Mutating a minibinder against a sulfotransferase

The target is a sulfotransferase family protein from Methylobacteriaceae.

Target sequence: MILFNRELLFVHNPKTAGTSILRYLRSVLPEVQTAYIKTLGSNHPTLSLSVGYACGVLAQPPSAFKRVLVMTRNPFDREVSVYEHYRQNLQYDTIAEDLNSPVLLEAVRQAARMPFDAYLHWVWETHGTCDLWNTESYHRTEETFSLPQLAIVKVEEIETGLAAALQGVTLQDGEALPHINTTARRAAAAYYDEATLDIVRKSYAWMFRQGLYDEGDVPAVRLAATPSPPDDGGIEAEQPHGP

Starting binder: SLAELAKEGMEKRGLPVEVKGNSLVLSKEDYDKYVAMFANYAKKSFGYTDEQAKEKVKELLEAFKDNGLPIKIKQ

The predicted pose of the binder on its target:
């Protein structure tokens, strides 16, 4: 799903607290629109398609946006969150009806059957990457290197990062900026050994080359912010795309 | 509405458009200008070739239909 007006485009990258961000942005952005754009097995369109669609609706060039906003998350933490979410949703049997990707549906089934380390080895051996969402497609492609209004905000730094990214954007009175809690589970470092760390390092090499995250930045302690759990981090069903 | 928002944007670009229900109705000439505008955005902003830009325009038009905003050519 994407959310936009004439000044700002938000591209929802899965497992990056997108529901809390969408709710906030909908409350503070005047004349906001949302769109569900299906891409291969998901309702999370690439950055390229998202920009193209919003520009098409608004009949404006990409340079007319003051901001193109994408959230990002530590890849070691993201993969653990994805794994734990897959186990939870298959248990409730809610994912199979909403998931239109055979690749993602099989990953959900495998995550339910094995511990994290075995799951990461299986996905790596089967697909050559653990990034089954192809998350690079939401941050950039080679085609988006000339998009200077792109703001990439880390979930781990959401309060300061989102406030900075919204500088110069027209806001109305709305909800307070969300505090994003990570889900209550063991710290990400407790899930990994050297072999599984290497799988994530290879799968997300593009993040490390771009300086978004450090290859050694494996969260040893889960940072908990207070009052709201990151329920949208728990929503893997990409179908509840608003409202 | 999404159709009225799109109409406003198109008219600011010199593309007269009529809203019929959820559809945007343009002359053939203005439709071709609209399509060419997106092909140019794709090439200039993302470095697409002409062939890649054509494929991206097809994808965009399909996304419009999927979101209940079909673009039609006036007969």
């Amino acid at each position: 799903m994407i959310l936009f007006n004439r000044e700002l485009l938000f591209v929802h990258n899965p497992k990056t607290a997108g529901t809390s961000i969408l709710r906030y942005l909908r409350s503070v952005l005047p004349e906001v629109q949302t769109a569900y754009i299906k891409t291969l097995g998901s309702n999370h369109p690439t950055l390229s398609l998202s920009v193209g669609y919003a520009c098409g609706v608004l009949a404006q060039p990409p340079s007319a946006f003051k901001r193109v906003l994408v959230m990002t998350r530590n890849p070691f933490d993201r993969e653990v969150s994805v794994y734990e979410h897959y186990r939870q949703n298959l248990q409730y049997d809610t994912i199979a009806e909403d998931l239109n990707s055979p690749v993602l549906l099989e990953a959900v089934r495998q995550a339910a059957r094995m511990p994290f380390d075995a799951y990461l080895h299986w996905v790596w051996e089967t697909h050559g990457t653990c990034d089954l969402w192809n998350t690079e497609s939401y941050h950039r492609t080679e085609e988006t290197f000339s998009l200077p209004q792109l703001a990439i905000v880390k979930v781990e730094e959401i309060e300061t990062g989102l406030a900075a990214a919204l500088q110069g954007v027209t806001l109305q009175d709305g909800e307070a900026l969300p505090h994003i809690n990570t889900t209550a589970r063991r710290a990400a470092a407790a899930y990994y050994d050297e072999a599984t760390l290497d799988i994530v390092r290879k799968s997300y090499a593009w993040m490390f080359r771009q300086g978004l995250y450090d290859e050694g930045d494996v969260p040893a302690v889960r940072l908990a912010a207070t009052p709201s759990p990151p329920d949208d981090g728990g929503i893997e069903a990409e179908q509840p795309h608003g409202p | 509405s999404l159709a009225e928002l799109a109409k406003e944007g198109m008219e600011k670009r010199g593309l007269p458009v009529e809203v019929k229900g959820n559809s945007l109705v343009l002359s053939k000439e203005d439709y071709d200008k609209y399509v060419a505008m997106f092909a140019n955005y794709a090439k200039k902003s993302f470095g697409y070739t002409d062939e890649q830009a054509k494929e991206k325009v097809k994808e965009l038009l399909e996304a419009f239909k999927d979101n209940g905003l079909p673009i039609k050519i006036k007969q």

All structures and binding effects here come from computation, not experiment.

Problem: Rate G9->W with L60->W as a change to the starting binder, the first parent sequence.

Solution: Very harmful, by prediction. Binder G9 in helix 1 grazes target R6, L58 and A59, while binder L60 in helix 3 rests on target G52 and Y53. The variant has no reliable modelled position, and either tryptophan may be too bulky.

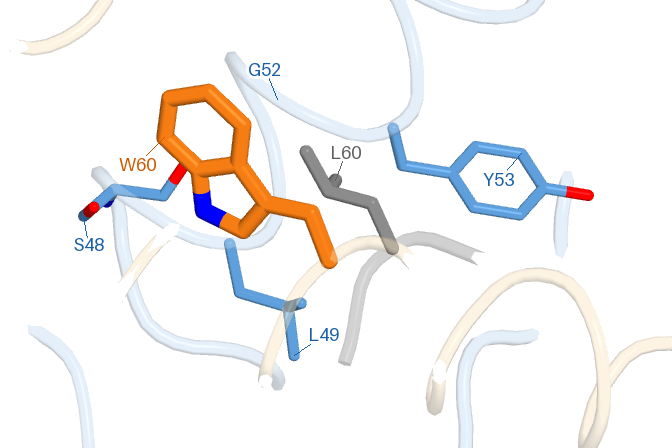
L60->W near target L49, G52 and Y53, with the old side chain gray, the new one orange and the target blue. Dashes in these pictures mark polar contacts in a single prediction; the discussion ignores those that don't recur across predictions.

Problem: Do L5->I and M37->V leave predicted binding better or worse?

Solution: Worse. Binder L5 (helix 1) meets target Q33 and L58, and binder M37 (helix 2) meets target A59. The variant's placement is uncertain. Both replacements branch near the backbone, which may suit these helices less well.

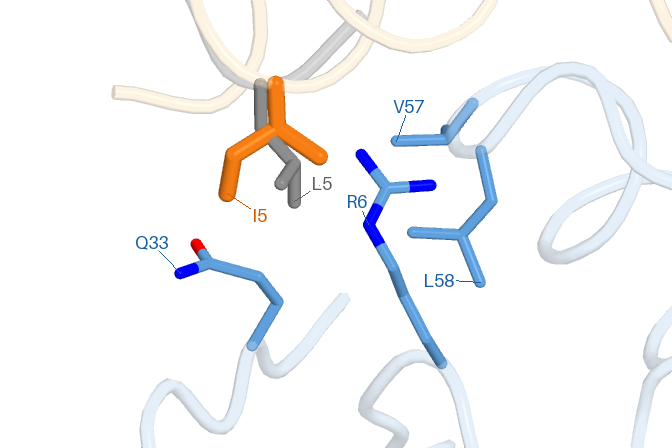
L5->I near target Q33, V57 and L58.

Problem: Up, down or flat: where does A63->E send predicted binding?

Solution: Flat. In helix 3, alanine touches target Y53, whereas glutamate reaches target I37, apparently an even trade. The parent sequence stays.

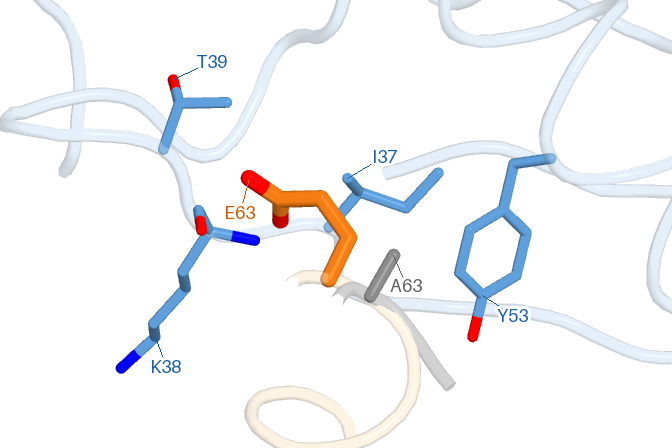
A63->E near target I37 and Y53.

Problem: With R13->Y and F64->M, would the binder be expected to hold more tightly?

Solution: No, about the same. At the end of helix 1, tyrosine extends arginine's contact with target A59 to Q60 and P61. In helix 3, methionine keeps target Y53 but gives up phenylalanine's contacts with G56 and V57. Gain and loss may cancel, and neither mutation is kept.

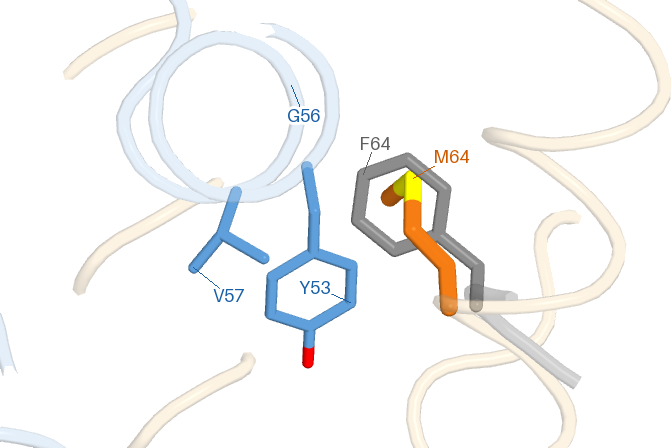
F64->M near target Y53, G56 and V57.

Problem: Is R13->D with F64->Y a predicted upgrade?

Solution: No, a downgrade, with no dependable pose. Aspartate reverses the charge beside target A59, and tyrosine adds a hydroxyl near the largely nonpolar patch of target Y53, G56 and V57. Either could be responsible.

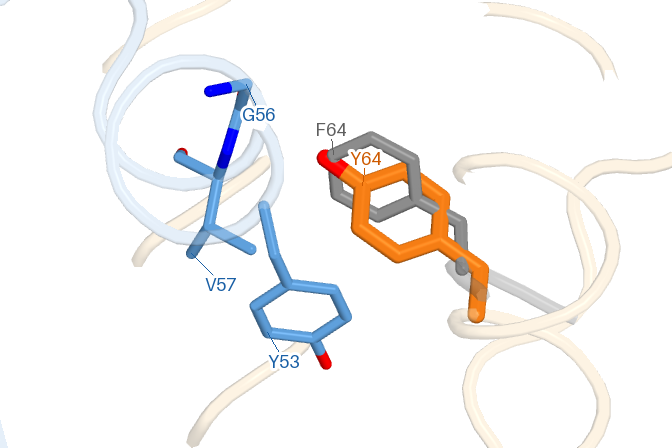
F64->Y near target Y53, G56 and V57.

Problem: Where does R13->Q with N67->D land against the parent sequence?

Solution: Above it in predicted binding, so both are carried forward. Glutamine keeps the contact with target A59 and adds a hydrogen bond to its backbone. At binder position 67, aspartate still lies against target Y53 and hydrogen-bonds to it, replacing asparagine's bond to the target Y36 backbone. The credit cannot be divided.

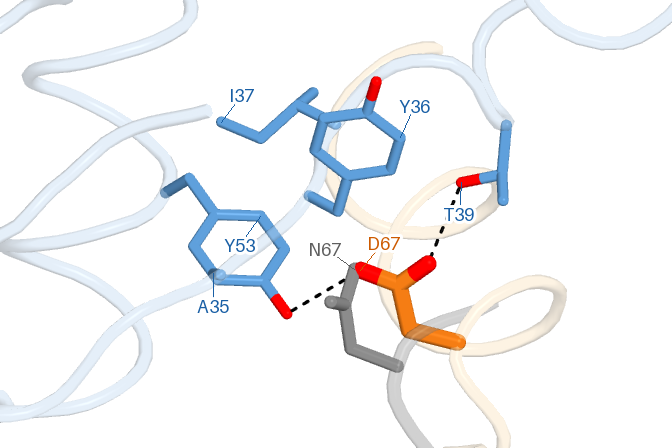
N67->D near target Y36, I37 and Y53.

Problem: How does A6->V with Y34->L rate?

Solution: Harmful, the prediction suggests, and the pose is unresolved. Binder A6 in helix 1 sits against target V57, where valine may crowd. Binder Y34 in helix 2 hydrogen-bonds to the target G56 backbone, which leucine's side chain cannot do.

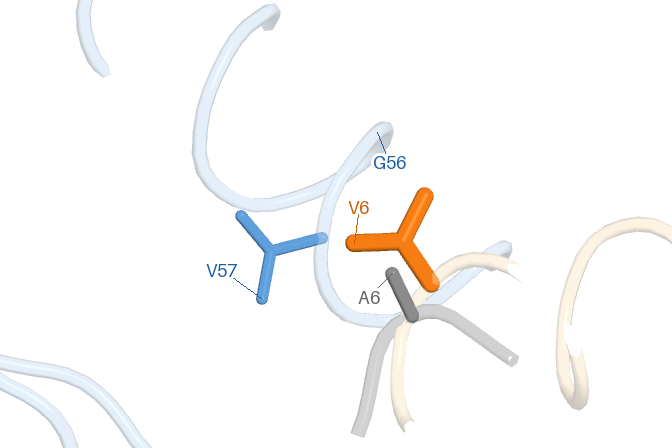
A6->V near target G56 and V57.

Problem: Is modelled binding better or worse with Y34->E and F38->L?

Solution: Far worse, with no convincing placement. Glutamate cannot donate tyrosine's hydrogen bond to target G56, and leucine removes the helix 2 ring that covers target C55 and G56. Changing both may undermine that patch.

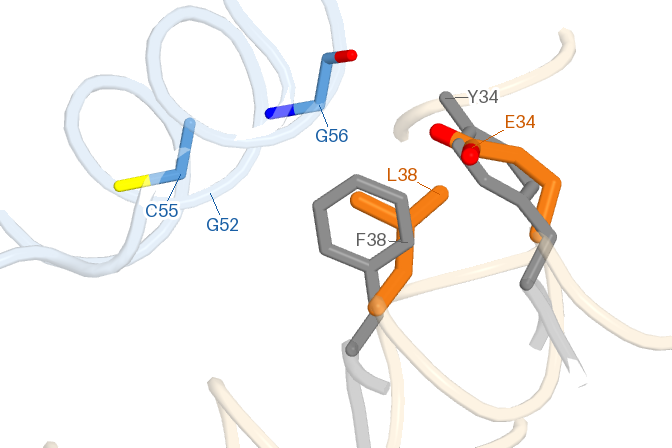
F38->L and Y34->E near target G52, C55 and G56.

Problem: Does A63->D move predicted binding up, down or not at all?

Solution: Down. Aspartate touches target Y53 as alanine does, so contacts do not explain the drop. Unlike the longer glutamate, it holds its charge near the backbone, and the binder's D67 now sits one turn away and might repel it.

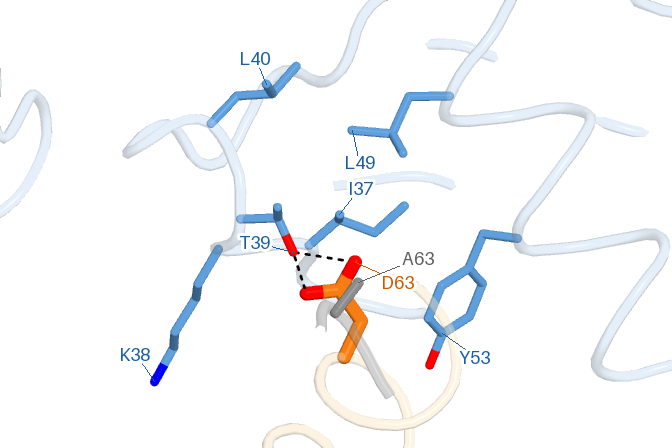
A63->D near target I37, L49 and Y53.

Problem: Would F46->H with E62->Y strengthen computed binding?

Solution: No, it would weaken sharply, and no pose is trustworthy. Binder F46 in helix 2 leans on target S48 and V51, while binder E62 in helix 3 has no lasting contact. Histidine may be too polar beside the valine, though the trial does not isolate it.

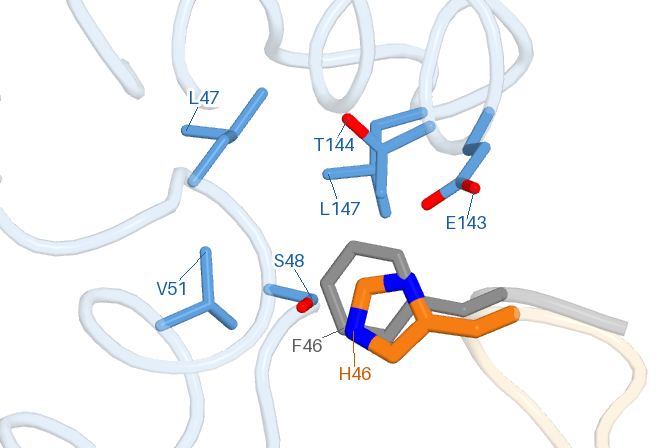
F46->H near target S48, V51 and L147.

Problem: Is M10->E with A63->V an upgrade in the predictions?

Solution: No, a large downgrade, leaving the pose in doubt. Binder M10 in helix 1 only brushes target A59, so a charge there might instead disturb the binder's fold. Branched valine may also fit awkwardly against target Y53.

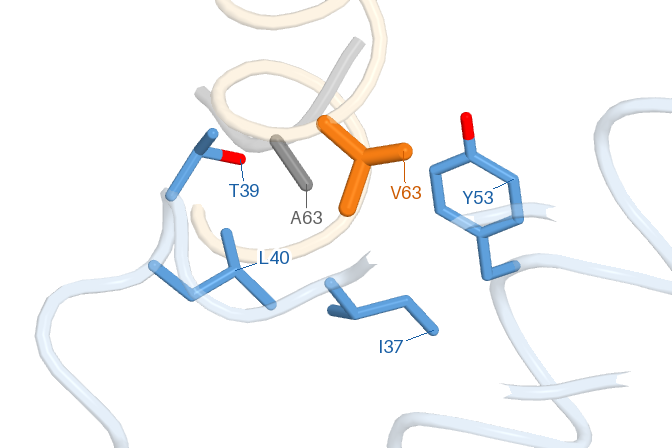
A63->V, laid onto the earlier design's pose, near target I37 and Y53.

Problem: Where does Y48->H with D66->S land in predicted binding?

Solution: On par, and the parent sequence stays. In the binder's loop, histidine loses tyrosine's hydrogen bond to target S48 and finds no stable partner. In helix 3, serine skims target K38 where aspartate skims T39. The loop's bond seems dispensable.

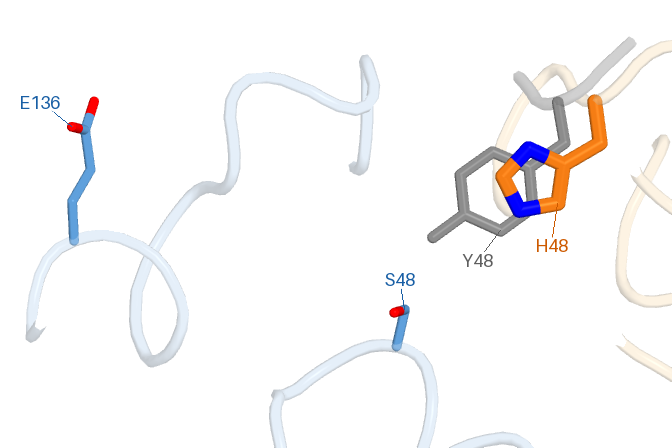
Y48->H near target S48 and E136.

Problem: Rate the predicted effect of A63->Y.

Solution: Harmful. Tyrosine keeps target Y53 and adds I37, T39 and L49, while binder F46 gains target T141. The extra contacts do not account for the loss; perhaps the large ring strains the fit of helix 3.

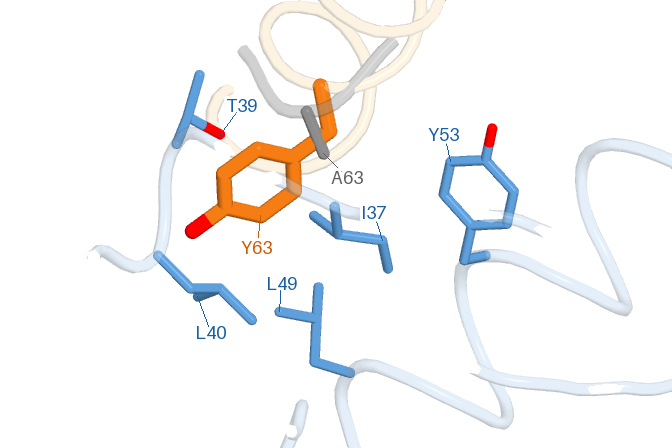
A63->Y near target I37, T39, L49 and Y53.

Problem: Should Q13->K with Y34->K bind better or worse than the parent sequence?

Solution: Far worse, by prediction, with no settled pose. Flexible, charged lysines replace the residues that hydrogen-bond to the target backbone at A59 and G56. Every substitution of binder Y34 so far accompanies a loss, though none is tested alone.

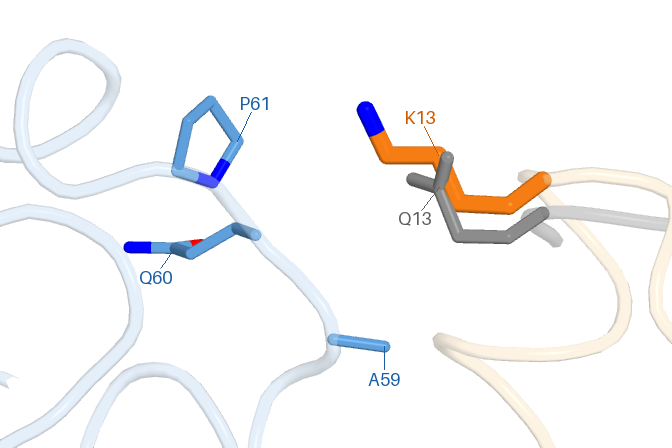
Q13->K near target A59, Q60 and P61.

Problem: Up, down or flat: what do L60->E and F64->Y do to modelled binding?

Solution: Steeply down, and the placement is unreliable. Binder L60 and F64 together cover target G52, Y53, G56 and V57. Burying a charge and a hydroxyl against that surface is probably costly.

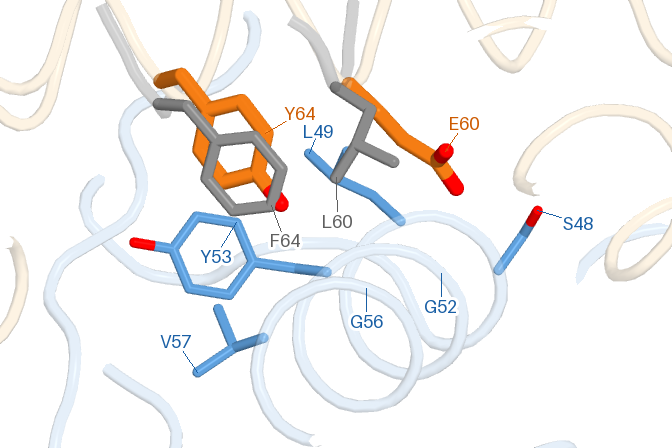
F64->Y and L60->E near target G52, Y53, G56 and V57.

Problem: If the binder carried G9->S, would predicted binding get stronger?

Solution: Yes, and it joins the parent sequence. Glycine only grazes target L58 and A59, but serine nestles against L58 and hydrogen-bonds to target R6. Elsewhere, binder Y48 gains packing and a hydrogen bond with target E143, while binder Q13 stops packing against target A59. Serine seems small enough to fit where tryptophan may not.

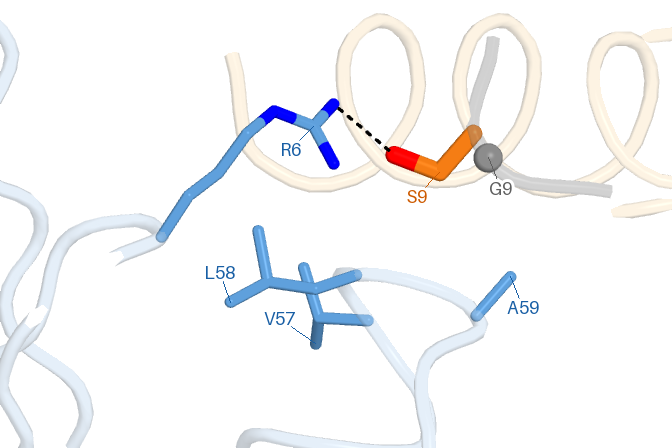
G9->S near target R6, L58 and A59.

Problem: Is F38->H with D67->N an expected upgrade?

Solution: Yes, and both are kept. Histidine retains a ring against target C55 but leaves G56. The restored asparagine exchanges aspartate's contacts with target Y53 for packing on I37 and a hydrogen bond to the K38 backbone. Binder Y48 loses target E143. The new backbone bond may help, but neither mutation is isolated.

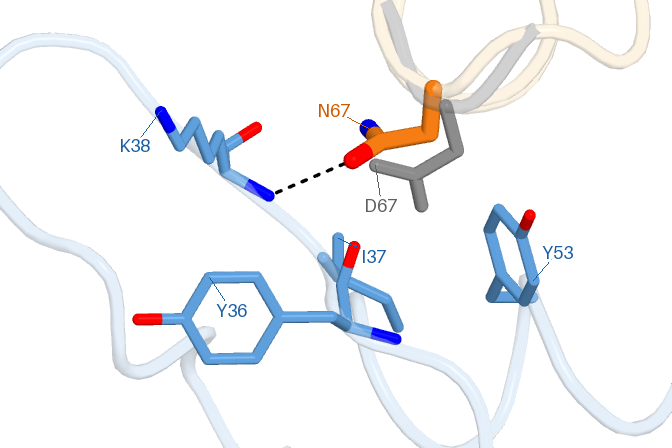
D67->N near target I37, K38 and Y53.

The best design carries G9->S, R13->Q and F38->H. It is predicted to bind far better than the start, with a confidently modelled interface.

Final binder: SLAELAKESMEKQGLPVEVKGNSLVLSKEDYDKYVAMHANYAKKSFGYTDEQAKEKVKELLEAFKDNGLPIKIKQ

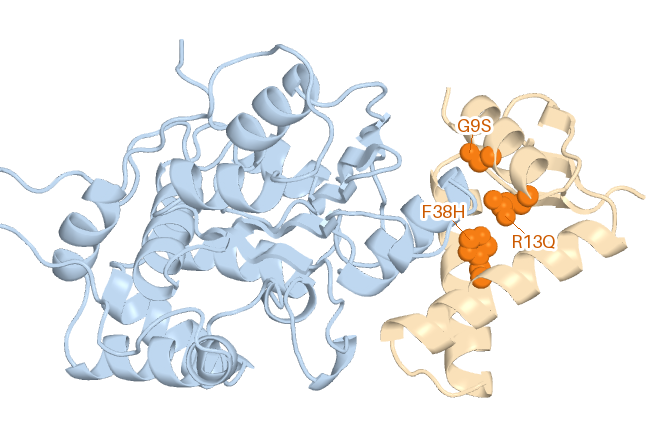
The final complex, with the target pale blue, the binder pale orange and side chains that differ from the start as orange spheres.

For this target, the predictions favor nonpolar cover over the helix bearing V51, G52, Y53, G56, V57 and L58, supplied by binder L5, A6, F46, L60 and F64. A ring at binder position 38 meets target C55, and binder M37 and Y41 cover target A59 through P62.

They also favor well-placed, uncharged hydrogen-bonding groups: binder S9 for target R6, Y34 for the target G56 backbone and N67 for the target K38 backbone. Only serine's benefit is shown by a single mutation. Binder Q13 arrives in an improved pair but has no steady contact in the final model.

Alanine suits binder position 63, where glutamate is tolerated but aspartate and tyrosine lower predicted binding. Paired trials argue, less directly, against bulk at binder positions 9 and 60, charge or added polarity at 46, 60 and 64, and replacing Y34.